Substitutions in a minibinder against a Chloroflexota cupin

The target was a cupin from unclassified Chloroflexota.

Target sequence: MSRPELEARLRSEGLDAGAWSNGPGDRYAAHLHGYDKVLVCTAGSIRFGLPEHGGSAVLAVGDRLDLPAGTTHDAVVGPAGVTCLEADLPAGRLAELCRRVAGEW

Starting binder sequence: GFEEMLAYFKARLSPEEFKIARRMIRNARYDFEYFKAQGASPEELQELYDSAFQDVERYIRAYRANGRSTTGLRLH

This is the structural model for those sequences.
Amino acid sequence: MSRPELEARLRSEGLDAGAWSNGPGDRYAAHLHGYDKVLVCTAGSIRFGLPEHGGSAVLAVGDRLDLPAGTTHDAVVGPAGVTCLEADLPAGRLAELCRRVAGEW
Amino acid sequence: GFEEMLAYFKARLSPEEFKIARRMIRNARYDFEYFKAQGASPEELQELYDSAFQDVERYIRAYRANGRSTTGLRLH
Repeated sequence: MSRPELEARLRSEGLDAGAWSNGPGDRYAAHLHGYDKVLVCTAGSIRFGLPEHGGSAVLAVGDRLDLPAGTTHDAVVGPAGVTCLEADLPAGRLAELCRRVAGEW
Repeated sequence: GFEEMLAYFKARLSPEEFKIARRMIRNARYDFEYFKAQGASPEELQELYDSAFQDVERYIRAYRANGRSTTGLRLH
């Protein structure tokens, strides 16, 4: 699924997404935000560590992560780098922490 | 408050740069409301305000230095 198609899907849900990218192997320390995030990988891959949930969420192209406010997460960018779309929302708009596989959302 | 911060950056940044700042300040407002609801002290809330201003300045400076591109940039 192309980036424009993924952007259109997010817009159809009322989500205003911006894009960001990072290089292979970039790491981000555990952190949290007081807002909800919807993340969609459009190129490469990224692994989000979710220490409070005992696991991680790997996003490949087309995969989505719904990340509620207050969820601690870290990240490791995959070997080919990553580009993601991100829409941010006030806390309480996402029902739950949820990874959605490409084609299933 | 955050309206004054928006006016400050609107007056000083290019339209493209201000689009970035507006998004960052919107997220800072979301953070403020979340942590206020969690019982953050006035001092902690003031720190959130001050950090938001500094974060926009640092990000825009990095954006300019990066050829006016967001590639490889992150708010810290």

All structures and outcomes described here were computed, and none was confirmed by experiment.

The Arg26Tyr substitution was predicted to hurt binding severely. In the starting design, Arg26 on the binder's second helix formed a salt bridge with the target's Asp88. With tyrosine there, the candidate could not be placed reliably on the target. The loss of a positive charge opposite the carboxylate was a plausible cause. The starting design remained the running best.

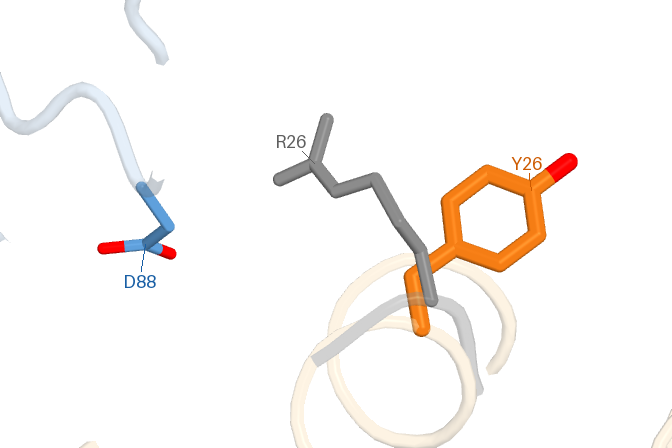
Arg26Tyr beside the target's Asp88, with the old side chain in gray, the new one in orange and the target residue in blue. Only one of the repeated predictions is pictured each time, with dashes for its possible hydrogen bonds; a bond that most other predictions lack is treated as absent in the text.

Tyr30Arg and Asp31Ile together greatly weakened predicted binding, and neither was kept. On the same helix, Tyr30 had rested against the target's Tyr35, Leu89 and Pro90, while Asp31 had touched that tyrosine and hydrogen-bonded to the backbone of target Gly34. No dependable binding mode emerged for the candidate. Placing a charge against a largely nonpolar patch could have been responsible, as could removing a hydrogen-bond acceptor.

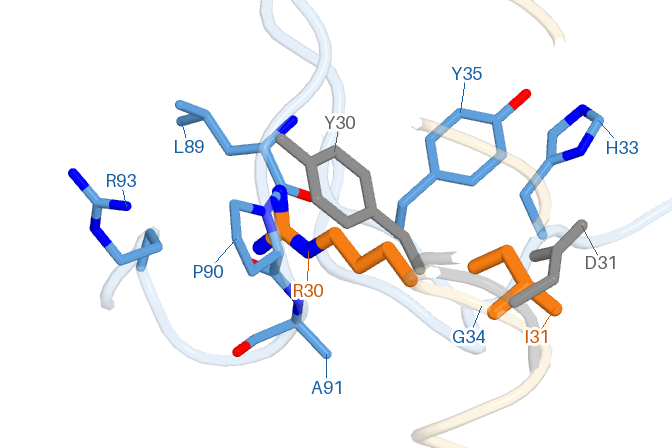
Tyr30Arg and Asp31Ile laid onto the earlier design's pose, near target Gly34, Tyr35, Leu89 and Pro90.

Adding Asp31Ala alone to the binder was expected to make binding weaker. Alanine still touched the target's Gly34, but lost the hydrogen bond to its backbone and the contact with target Tyr35. The binder's Phe35 also traded its contact with target Leu32 for one with Gly34. The result suggested that a methyl group could not stand in for a side chain able to bond with this exposed backbone, and Asp31 stayed.

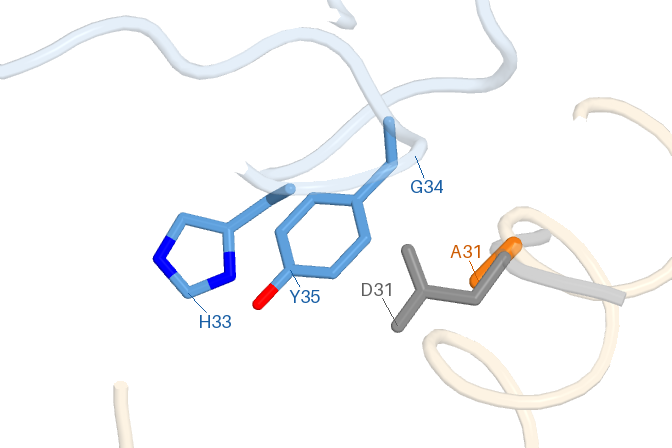
Asp31Ala beside the target's His33, Gly34 and Tyr35.

Against the running best, Asp31Lys with Tyr34Asn was predicted to give a far poorer binder. Tyr34, a turn further along the second helix, had lain against the target's loop residues Gly34, Ala69 and Ala91. The candidate settled in a different orientation, in which Lys31 touched target Tyr35 without the backbone hydrogen bond and Asn34 found no lasting partner. Either the reversed charge or the missing ring might have upset the original arrangement. Both substitutions were dropped.

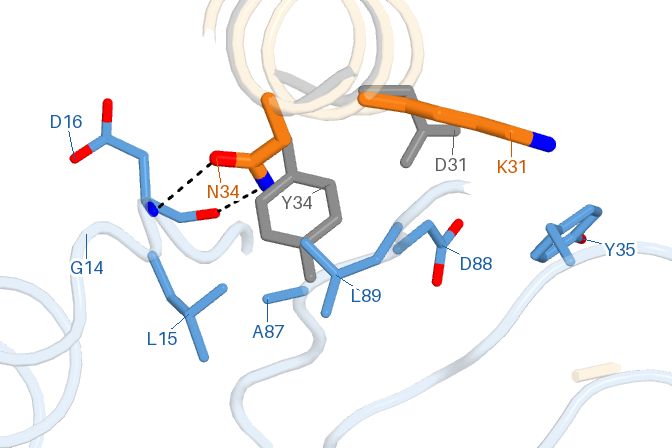
Asp31Lys and Tyr34Asn, with the old binder laid onto the new pose, near target Gly14, Leu15, Asp16, Tyr35 and Asp88.

With Arg74Asn introduced, the computed affinity of the binder for the target held about steady. This position lay in the binder's C-terminal loop, where arginine and asparagine alike leaned on the target's Tyr28. The binder's His76 gained a backbone hydrogen bond to target His31 and a hydrogen bond to target Glu86, yet these brought no clear benefit. Position 74 did not appear to need a positive charge, though the running best kept its arginine.

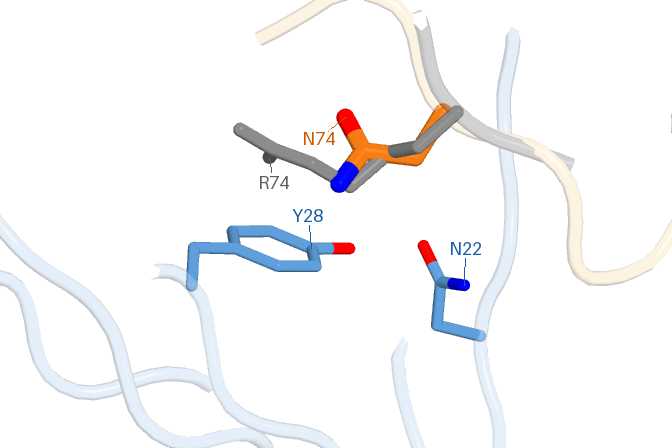
Arg74Asn beside the target's Asn22 and Tyr28.

In silico, Tyr30Trp with Leu75Asn raised affinity for the target. Trp30 kept the tyrosine's contacts with target Tyr35, Leu89 and Pro90 and also reached Asp88. In the binder's terminal loop, Leu75 had made no consistent contact, whereas Asn75 lay against target Trp20, as His76 now did too. The broader ring may have covered its patch more fully, or the loop may have been better seated, but the two effects could not be separated. This candidate became the running best.

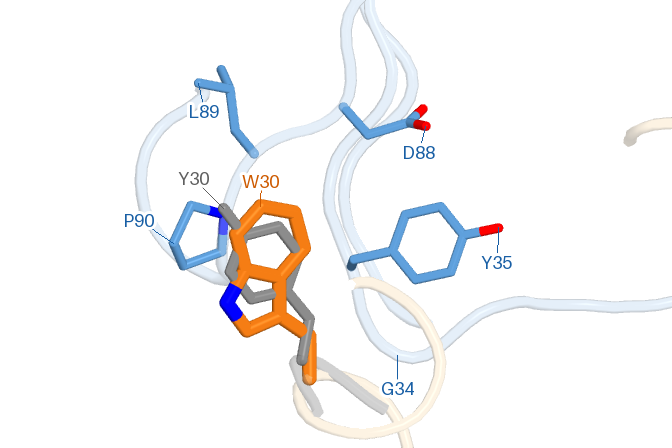
Tyr30Trp among the target's Tyr35, Asp88, Leu89 and Pro90.

The Trp30Glu and Asn75Trp pair hurt modelled binding badly and was discarded. The prediction gave no trustworthy arrangement of the complex, so the new contacts were unknown. Glutamate removed the ring that had covered the target's Tyr35, Leu89 and Pro90, and would have brought a negative charge near target Asp88. That seemed a likely penalty, although the bulk of Trp75, where asparagine had met target Trp20, could also have contributed.

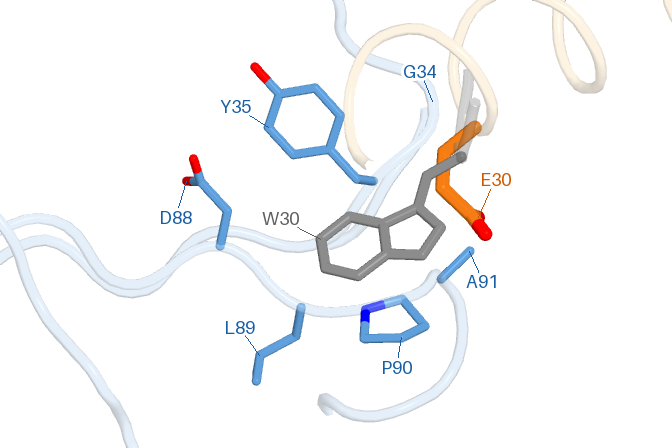
Trp30Glu near the target's Tyr35, Asp88, Leu89 and Pro90.

Asn27Asp with Thr70Tyr weakened binding in the prediction. Asn27, on the second helix, had touched the target's Tyr35 and Asp88 and hydrogen-bonded to the latter. Aspartate still touched both, but set one carboxylate close to another where the bond had been. In the binder's loop, Thr70 had grazed target Ala19 and Ser21, whereas Tyr70 held no stable contact, and Arg74 lost its hold on target Tyr28. Charge repulsion was the readiest explanation, though it was not isolated. Neither substitution was carried forward.

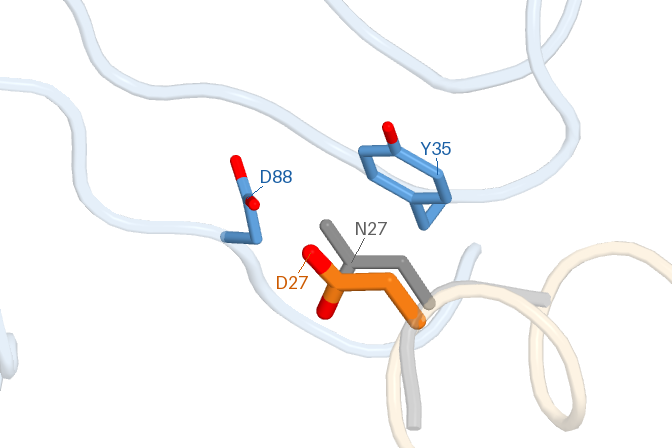
Asn27Asp beside the target's Tyr35 and Asp88.

Adding Tyr34Arg to the binder was expected to make binding much weaker. The tyrosine had lain against the target's Gly34, Ala69 and Ala91, and its replacement alone left the binder's position uncertain. These small residues offered no countercharge to an arginine and probably suited a flat aromatic ring better than a flexible, charged chain. Tyr34 was retained.

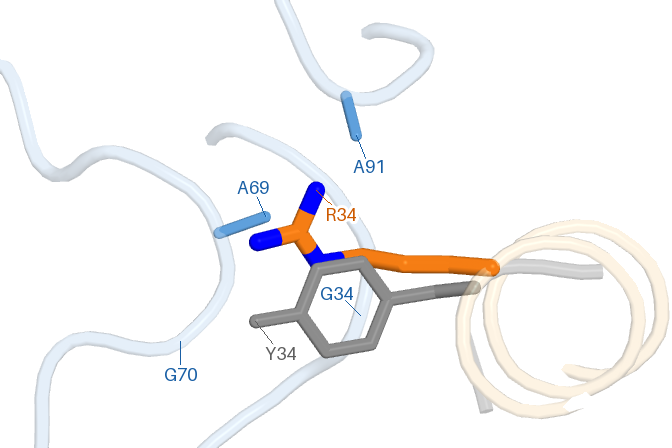
Tyr34Arg near the target's Gly34, Ala69, Gly70 and Ala91.

Compared with the running best, Tyr34Ile with Phe35Tyr was predicted to leave a much poorer binder, and the pair was set aside. Again no convincing complex formed. Isoleucine was nonpolar but lacked the ring that had spanned the target's Gly34, Ala69 and Ala91, hinting that hydrophobicity alone was not enough. The hydroxyl added to the binder's Phe35, whose partner had been target Leu32, might equally have played a part.

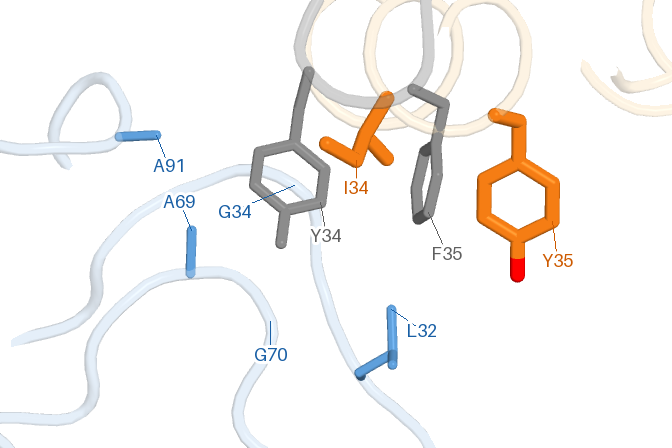
Tyr34Ile and Phe35Tyr near the target's Leu32, Gly34, Ala69 and Ala91.

With Arg26Lys and Asn75Asp introduced, the predicted affinity fell. In the running best, Arg26 by now only brushed the target's Asp88, and lysine, despite keeping the charge, made no persistent contact. Asp75 lay against target Trp20 as asparagine had. Lysine's shorter reach or the loop's new negative charge may have mattered, but such modest contact changes explained little. The running best stood.

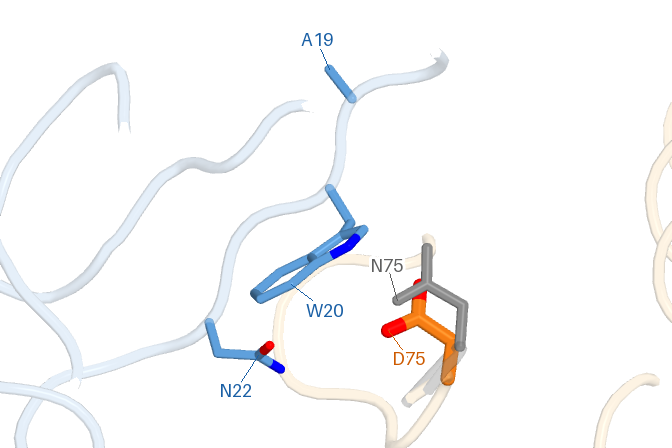
Asn75Asp beside the target's Ala19, Trp20 and Asn22.

In silico, Asn27His with Asp31Tyr sharply lowered affinity for the target. The pair replaced the helix side chains that had hydrogen-bonded to target Asp88 and to the backbone of target Gly34, and the candidate had no well-defined placement. The larger rings perhaps could not reproduce those bonds in the space beside the target's Tyr35. Neither could be blamed alone, and neither was kept.

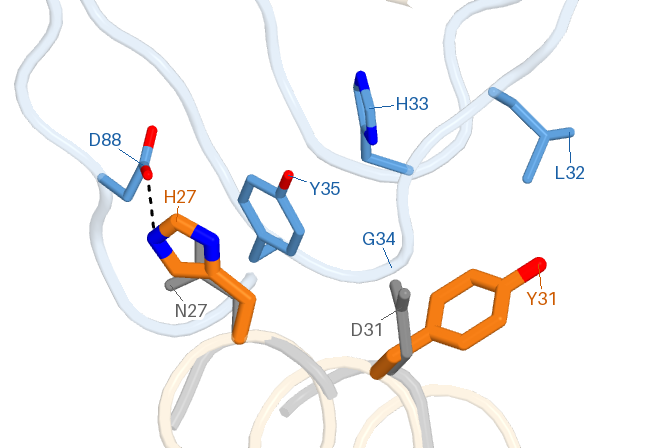
Asn27His and Asp31Tyr near the target's His33, Gly34, Tyr35 and Asp88.

The His76Pro substitution was predicted to help binding. Histidine, the binder's last residue, had touched the target's Trp20 and Tyr28. Proline kept both, reached target Ile46, Phe48 and Ala75, and made hydrogen bonds through its backbone to target Lys37 and His73. The binder's Arg74 moved from target Tyr28 to Trp20, gaining a backbone hydrogen bond to Asn22 and a salt bridge with Glu86. The compact, nonpolar ring apparently fitted a hydrophobic pocket while presenting its backbone to polar partners. The candidate became the running best.

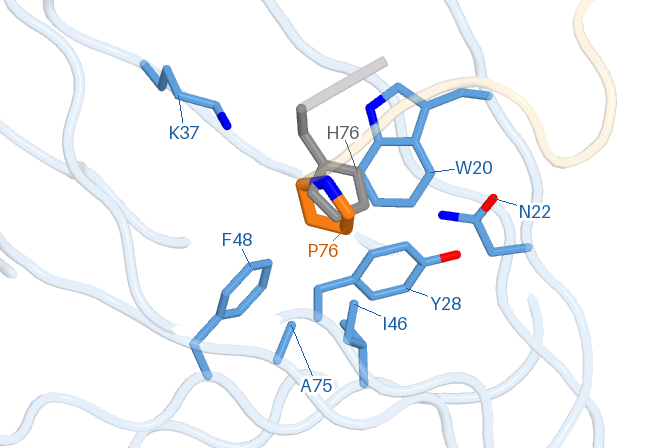
His76Pro among the target's Trp20, Tyr28, Lys37, Ile46, Phe48 and Ala75.

Asn75Gly had no appreciable effect on predicted binding. Asn75 had by then come to rest on the target's Tyr28, whereas glycine only skimmed target Trp20, Asn22, Lys37 and Glu86. The binder's Pro76 gained a backbone hydrogen bond to target His31. Either the asparagine side chain contributed little in this setting or the new bond offset its loss. The running best kept Asn75.

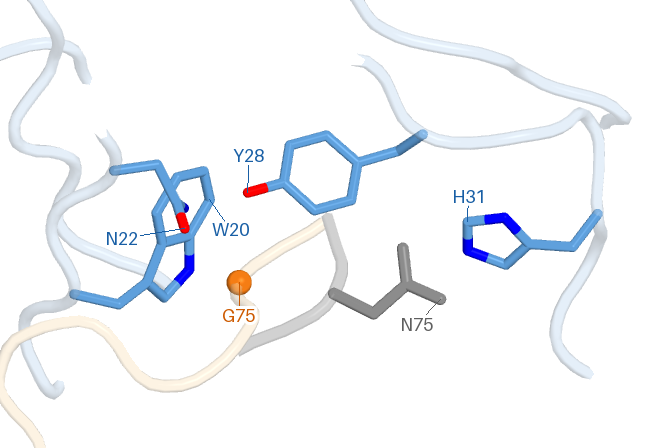
Asn75Gly beside the target's Trp20, Asn22, Tyr28 and His31.

Adding Asp31Glu and Arg74Glu to the binder was expected to make binding tighter. The longer Glu31 preserved the hydrogen bond to the backbone of target Gly34 and lay against target His33 and Gly34 instead of Tyr35. Glu74 retained the contact with target Trp20 and the backbone hydrogen bond to Asn22, but lost the salt bridge with Glu86, which therefore seemed dispensable. The extra reach at position 31 may have suited the target's loop, though the gain could be credited only to the pair. Both entered the running best.

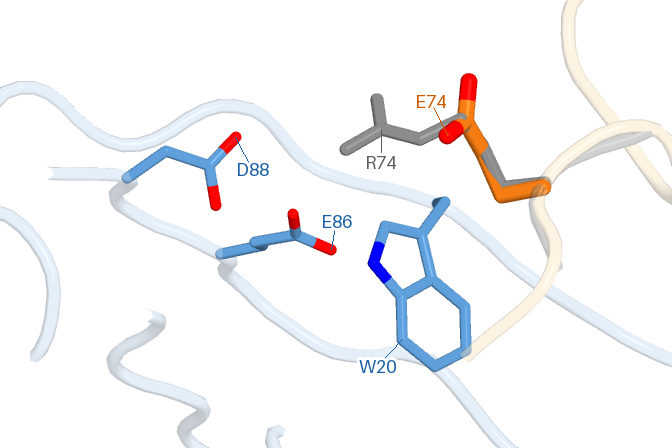
Arg74Glu beside the target's Trp20, Glu86 and Asp88.

Against the running best, Asn27Val with Tyr34Phe was predicted to yield a far poorer binder. Val27 touched the target's Tyr35 and Asp88 but could not hydrogen-bond to the carboxylate, while Phe34 kept the tyrosine's contacts with target Gly34, Ala69 and Ala91. The lost bond was the more visible suspect, in keeping with the Asn27Asp candidate, but a role for the tyrosine hydroxyl could not be excluded. Neither substitution was adopted.

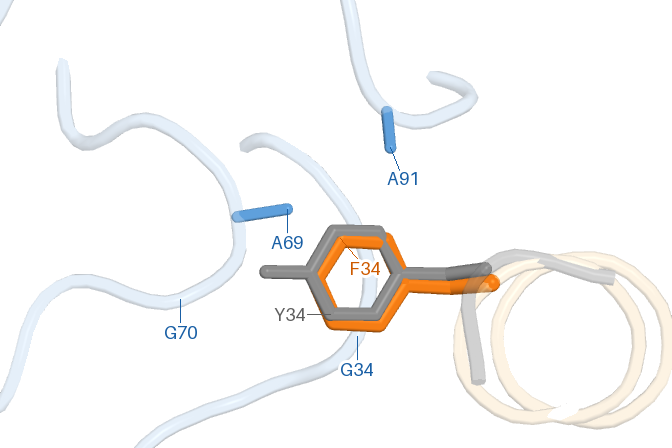
Tyr34Phe near the target's Gly34, Ala69, Gly70 and Ala91.

The best design overall carried Tyr30Trp, Asp31Glu, Arg74Glu, Leu75Asn and His76Pro. It was predicted to bind far better than the starting design, with a confidently modelled interface.

Final binder sequence: GFEEMLAYFKARLSPEEFKIARRMIRNARWEFEYFKAQGASPEELQELYDSAFQDVERYIRAYRANGRSTTGLENP

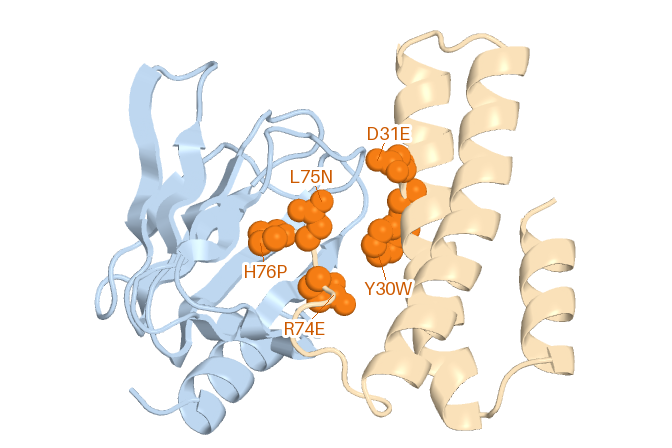
The whole final complex, with the target in pale blue, the binder in pale orange and the side chains that differ from the start as orange spheres.

The predictions favored a binder that held this cupin with both its second helix and its terminal loop. On the helix, they favored a neutral hydrogen-bond donor, Asn27, facing target Asp88, and a carboxylate at position 31 bonded to the backbone of target Gly34. Aromatic rings surrounded these: Trp30 over the target's Tyr35, Leu89 and Pro90, Tyr34 against its Gly34, Ala69 and Ala91, and Phe35 on its Leu32. Arginine was also preferred at binder position 26, although it made no firm contact in the final complex.

In the loop, the clearest predicted gain came from Pro76, a compact nonpolar residue set among the target's Trp20, Tyr28, Ile46, Phe48 and Ala75. The backbone supplied the polar recognition, with binder Gly72 bonded to target Ser21, Glu74 to target Asn22, and Pro76 to target Lys37 and His73. Position 74 accepted side chains of differing charge, and position 75 tolerated glycine. The changes to avoid, on predictions that often came from paired substitutions, were replacing Arg26, putting charged or nonaromatic residues at positions 30 and 34, placing an acid at position 27, and giving up the hydrogen bonds made by positions 27 and 31.